An exposed patch of β-strands and loops poses an awkward chemical problem: a binder has to cover greasy side chains while satisfying the polar groups scattered among them. Here the patch belongs to a copper-binding protein from Rhodobacterales, and the binder is a helical, 63-residue minibinder. Every structure and outcome below reflects a computer model's view of the interface, with nothing measured in a lab.

Target: MRNIRFALASAAFLTGASGALAEVHEVQILNGAYFPPTVYAKTGDSIVFYNASFSEHVVGAPTKEWSSDKIPVDGSFTLLLDETTPARFEGEAHDATYMEGEIVLTAVVN

Starting binder: MSEEDFIEIIRLIEKILEMANERERKNIEELARLAIKDKDDPDIIEHILRILKRMERQLKAQQ

The binder meets the target through helices 2 and 3. Mutations always refer to the binder, and each candidate is built from and compared with the parent, the best design so far.

What does N27L+Q58M, spanning both helices, do?

Prediction: The pair is expected to hurt, and no reliable bound structure emerges. In the parent, N27 rests on the target's F35, while Q58 hydrogen-bonds to the target's Q28 and the backbone of E26 and F35. Methionine cannot reproduce that network, a plausible cost, though leucine may share the blame.

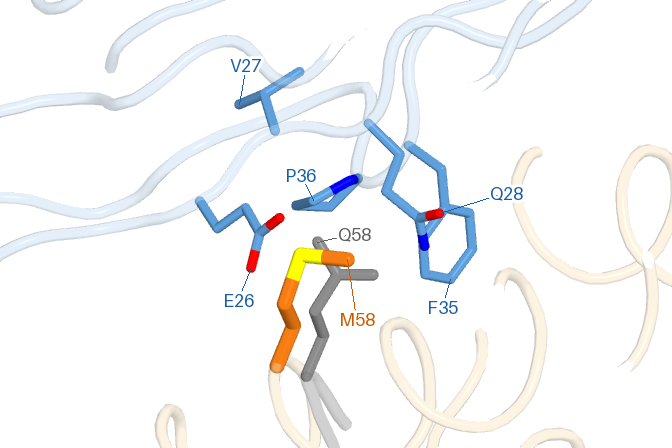
Q58M near the target's E26, Q28 and F35, with the old side chain gray, the new one orange and target residues blue. Here and below, any dashes link polar atoms that lie close in one sampled model; some don't hold up in repeat predictions, and the text doesn't count them.

How does R23E+E30M, on helix 2, fare?

Prediction: Binding is predicted to be stronger, and this becomes the parent. Position 23 stays against the target's P37 but trades a hydrogen bond to the E100 backbone for one to T38. Where E30 had no lasting contact, M30 lies on the target's A33. Either the new polar partner or the extra nonpolar cover could explain the gain.

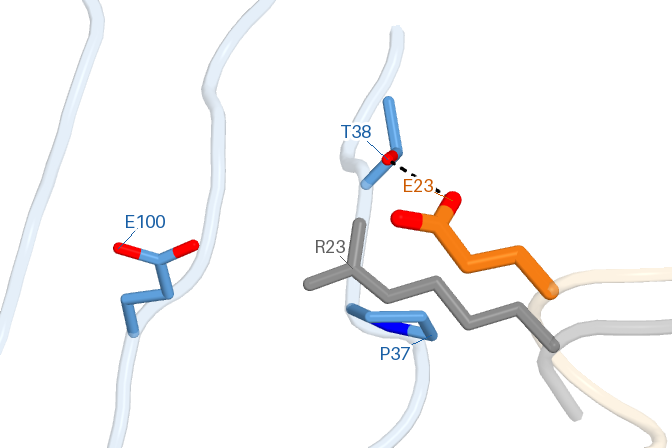
R23E with the target's P37, T38 and E100.

What about E24N, also on helix 2?

Prediction: It is predicted to be harmful. Both side chains lean on the target's F35, so the contacts do not reveal why. Glutamate's length or charge may matter.

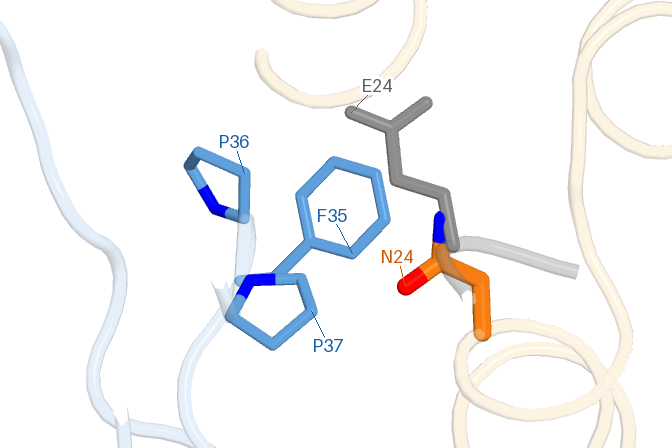
E24N beside the target's F35, P36 and P37.

What happens with E24D+L59R?

Prediction: This is expected to hurt badly, leaving no trustworthy placement for the binder. E24 and helix 3's L59 both touch the target's F35 in the parent. Aspartate keeps the charge with less reach, and arginine puts a charge where leucine offered hydrocarbon. Either could spoil the packing around the ring.

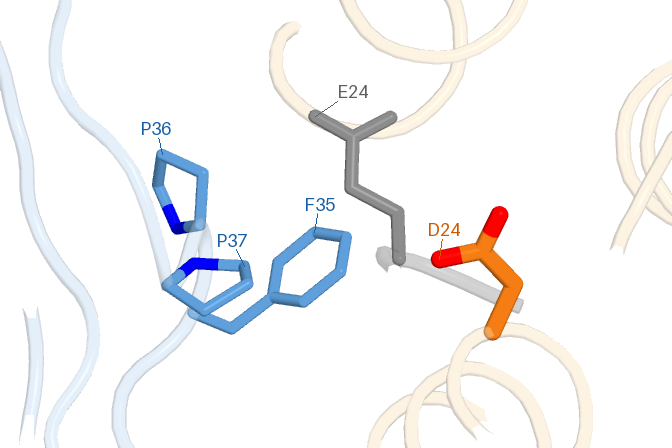
E24D beside the target's F35, P36 and P37.

Where does E23R+Q58E lead?

Prediction: Predicted binding is much weaker, and the binding mode becomes uncertain. The reversion gives up the glutamate that bonds to the target's T38, but the starting design docked with R23, so suspicion falls on Q58E. Glutamate lacks the amide NH₂ that can donate to backbone carbonyls, and it would bring negative charge near the target's E26.

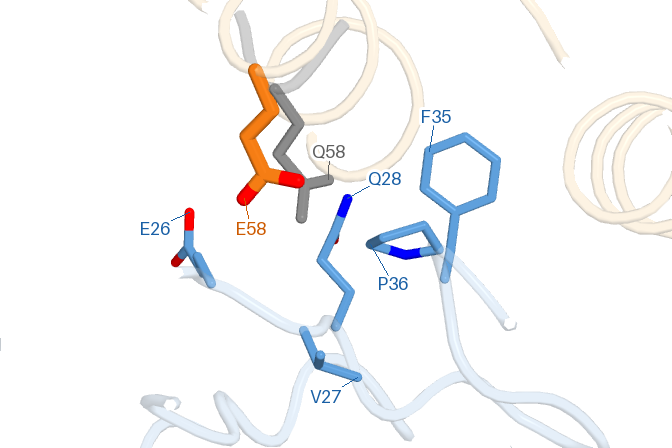
Q58E, overlaid on the parent's pose, near the target's E26, Q28 and F35.

And E23S+M30L?

Prediction: These mutations are expected to hurt. Serine loses the hydrogen bond to the target's T38 and only grazes P37, while leucine fails to maintain methionine's contact with the target's A33. Both positions seem to need reach, though their effects cannot be separated.

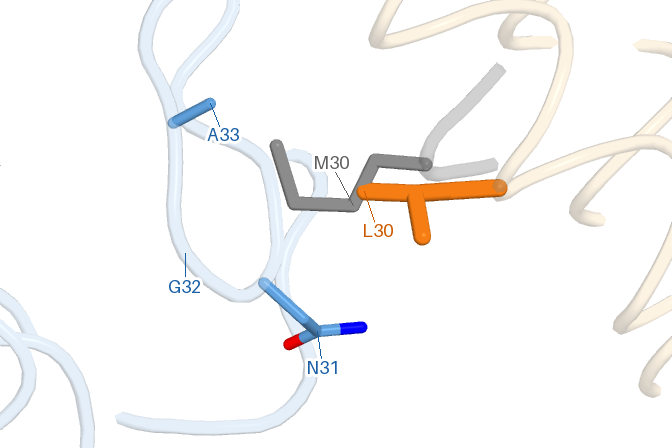
M30L near the target's N31, G32 and A33.

What does M55V do on helix 3?

Prediction: It is predicted to be very harmful, and the model no longer settles on a complex. The parent's M55 lies against the target's F35. Valine is also nonpolar, but being short and β-branched, it probably cannot fill the same space.

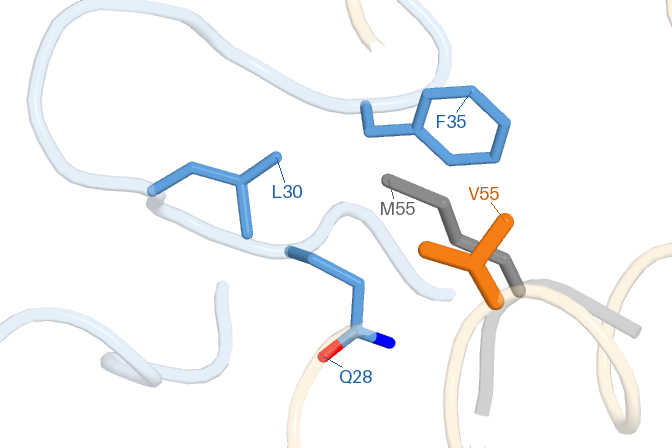
M55V with the target's Q28, L30 and F35.

How about E23N+M55Y?

Prediction: Again, predicted binding is much weaker, with no dependable docking. Asparagine replaces the binder's link to the target's T38, and tyrosine puts a rigid ring where methionine met F35. Alongside the valine result, this suggests that position 55 needs a long, flexible shape, although E23N may contribute.

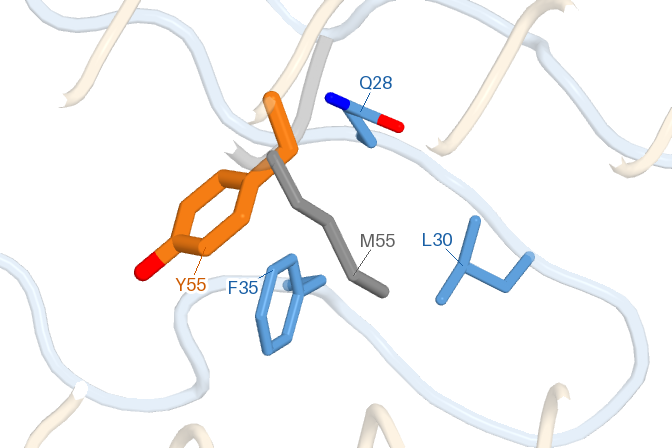
M55Y with the target's Q28, L30 and F35.

What comes of N27V, on helix 2?

Prediction: It is expected to help greatly, and it becomes the parent. Asparagine touched only the target's F35, whereas valine nestles against A33, F35 and P37, and the binder's neighboring I28 now reaches F35 too. A compact hydrocarbon apparently suits this nonpolar patch better than an amide, which is costly to pull out of water.

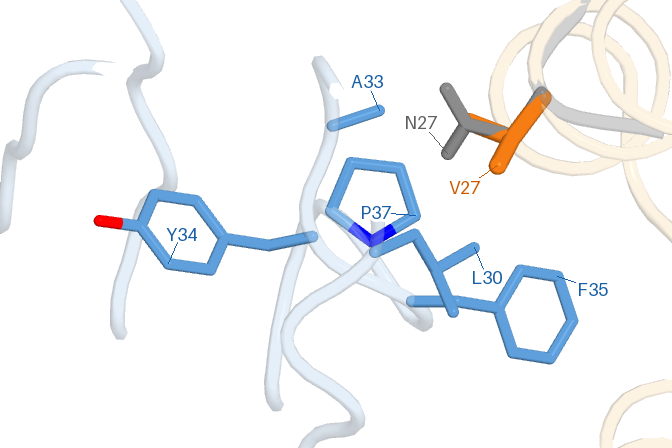
N27V among the target's A33, F35 and P37.

How does E24N behave in this parent?

Prediction: Here it is predicted to be very harmful. E24 now spans the target's F35 and P36, and the shorter asparagine keeps only F35. The binder's I51 picks up a contact with the target's A52, evidently without compensating. Lost reach may contribute, but the earlier E24N penalty came with unchanged contacts, so charge could matter too.

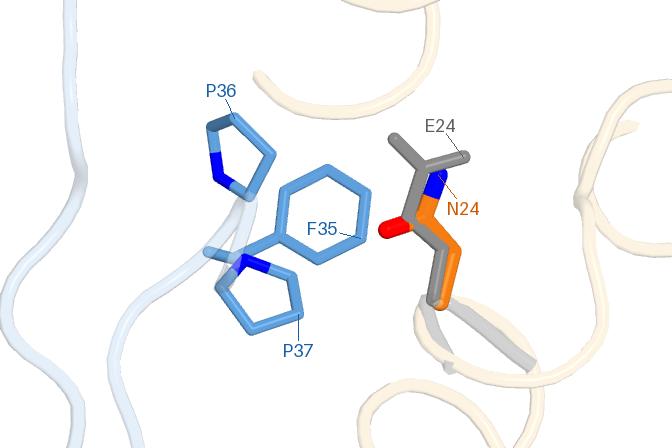
E24N next to the target's F35, P36 and P37.

What is the effect of H47F+I51M, on helix 3?

Prediction: Predicted binding is far weaker. Phenylalanine keeps the target's F54 and adds S53 and V73, but loses A52, including histidine's hydrogen bond to its backbone. M51 spreads over the target's L30, N31, A52 and S53 while losing the backbone-mediated bond to Q28.

Elsewhere, the binder's M30 and R54 gain contacts with the target's G32 and Q28, but I28 leaves F35 and Q58 loses its bond to that residue's backbone. Broader contact seems a poor trade for these specific interactions.

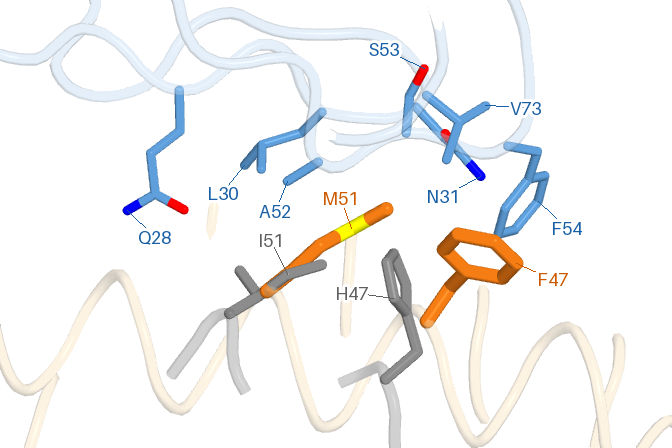
I51M+H47F with the target's Q28, L30, A52, S53 and F54.

What about L34E+L52A, one mutation on each helix?

Prediction: The pair is predicted to be helpful and is carried forward as the parent. Neither leucine had a persistent target contact. The new E34 just brushes the target's N31, the new alanine makes no regular contact, and the binder's I51 gains the target's A52. These small changes do not clearly explain the gain, though the helices may sit slightly differently.

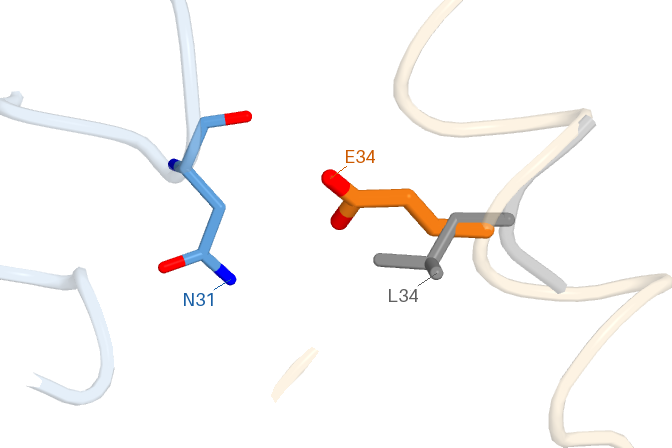
L34E near the target's N31.

How does Q58T+L59F fare on helix 3?

Prediction: It is expected to hurt. Phenylalanine preserves leucine's contact with the target's F35, but threonine holds on to none of glutamine's partners, E26, Q28 and F35. The lost hydrogen bonds are the likelier cause, suggesting that polarity without reach is not enough.

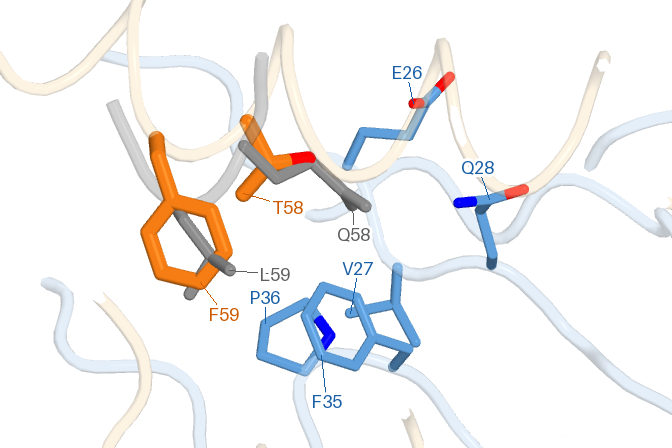
Q58T+L59F with the target's E26, Q28 and F35.

What follows from V27W+I51V?

Prediction: Much weaker binding is predicted. Tryptophan touches the same target residues as valine, A33, F35 and P37, but the binder's M30 loses the target's L30 and A33, perhaps displaced by the bulky ring. V51 keeps the target's Q28 and L30 but loses A52. New polar links, from the binder's R54 to the target's Y50 and from R57 to E26, do not rescue the pair.

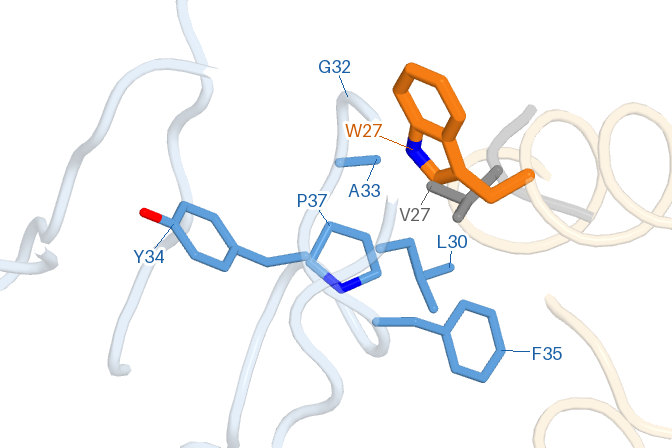
V27W among the target's A33, F35 and P37.

What does Q58R do alone?

Prediction: The mutation is predicted to be harmful. Arginine lies against the target's P36 and forfeits the hydrogen bonds to E26, Q28 and F35. It has donors to spare, so glutamine's advantage probably lies in the size and geometry of its amide.

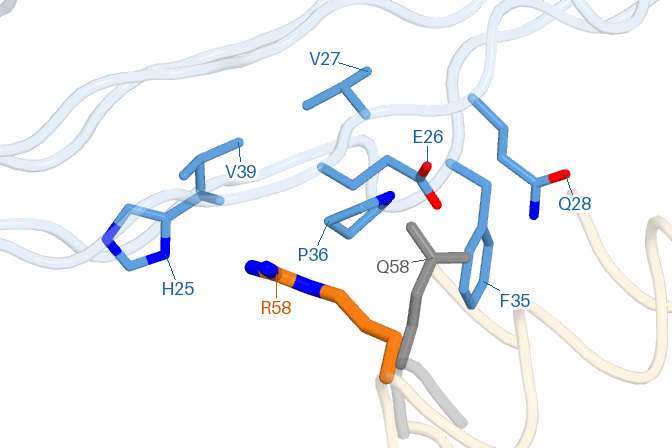
Q58R near the target's E26, Q28, F35 and P36.

And E24L+V27I, on helix 2?

Prediction: Predicted binding is weaker. Leucine extends position 24's contact from the target's F35 to P36 and P37, and isoleucine retains valine's A33, F35 and P37. The contacts offer no clear explanation, though crowding or the lost charge could be responsible.

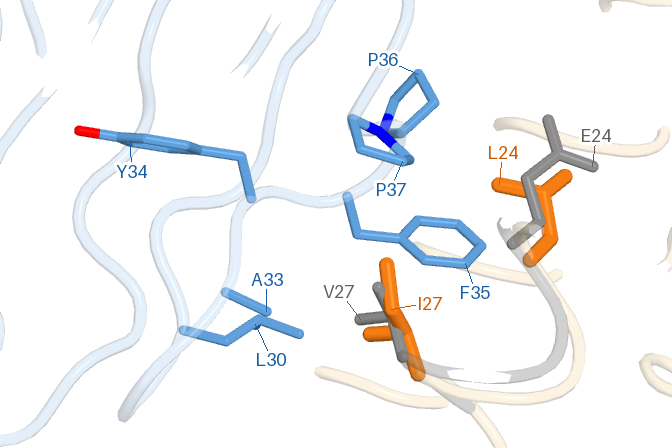
V27I+E24L with the target's A33, F35, P36 and P37.

What happens with I28M+I51K?

Prediction: Together they are expected to hurt severely. Methionine gives up I28's contact with the target's F35. Lysine keeps I51's backbone bond to the target's Q28 and its packing on L30 and A52, but brings a charge to those nonpolar side chains. Either change could account for the drop.

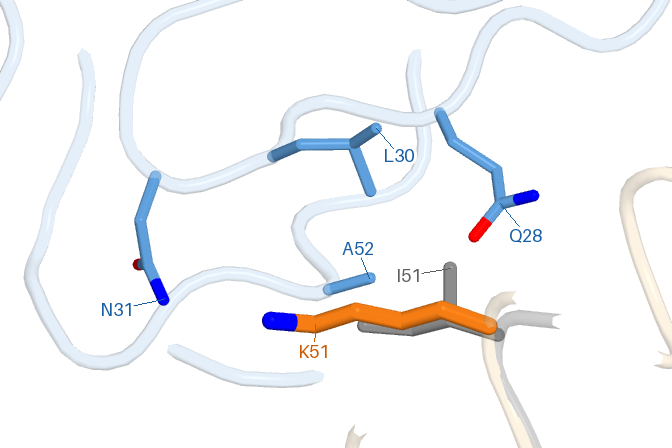
I51K with the target's Q28, L30, N31 and A52.

The best design overall carries R23E+N27V+E30M+L34E+L52A. Its interface is modelled with confidence, and its predicted binding is much stronger than that of the starting binder.

Final binder: MSEEDFIEIIRLIEKILEMANEEERKVIEMLAREAIKDKDDPDIIEHILRIAKRMERQLKAQQ

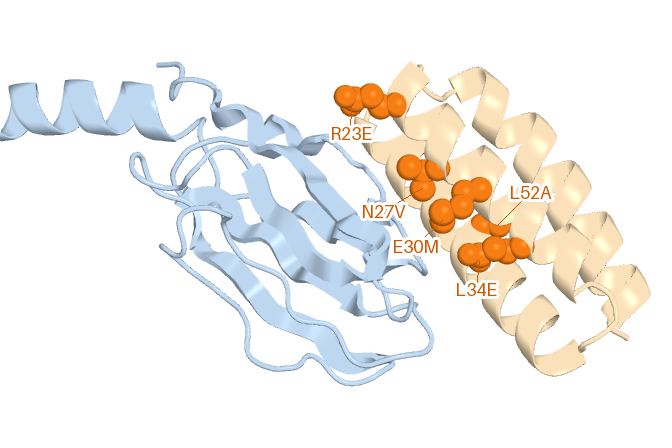
The final complex, with the target pale blue, the binder pale orange and side chains that differ from the start shown as orange spheres.

The predictions favor a close-fitting collar around the target's F35, formed by the binder's E24, V27, I28, M55 and L59. Single mutations make the clearest case for small, nonpolar valine at 27, long, flexible methionine at 55 and glutamate at 24. The binder's M30 and I51 extend the nonpolar cover over the target's L30, A33 and A52.

They also favor precisely placed polar groups, above all the binder's Q58, whose amide engages the target's Q28 and the backbone of E26 and F35. With evidence only from paired mutations, they support keeping E23 for the target's T38 and H47 for the target's A52 backbone.

The changes to avoid, by these predictions, are shortening 24 or 55 and replacing Q58. Large rings at 27, 47 or 55 and a charge at 51 or 59 also look risky, although each was tested alongside another mutation. On this target, the modelled advantage seems to come from fit, and simply touching more of the surface is not enough.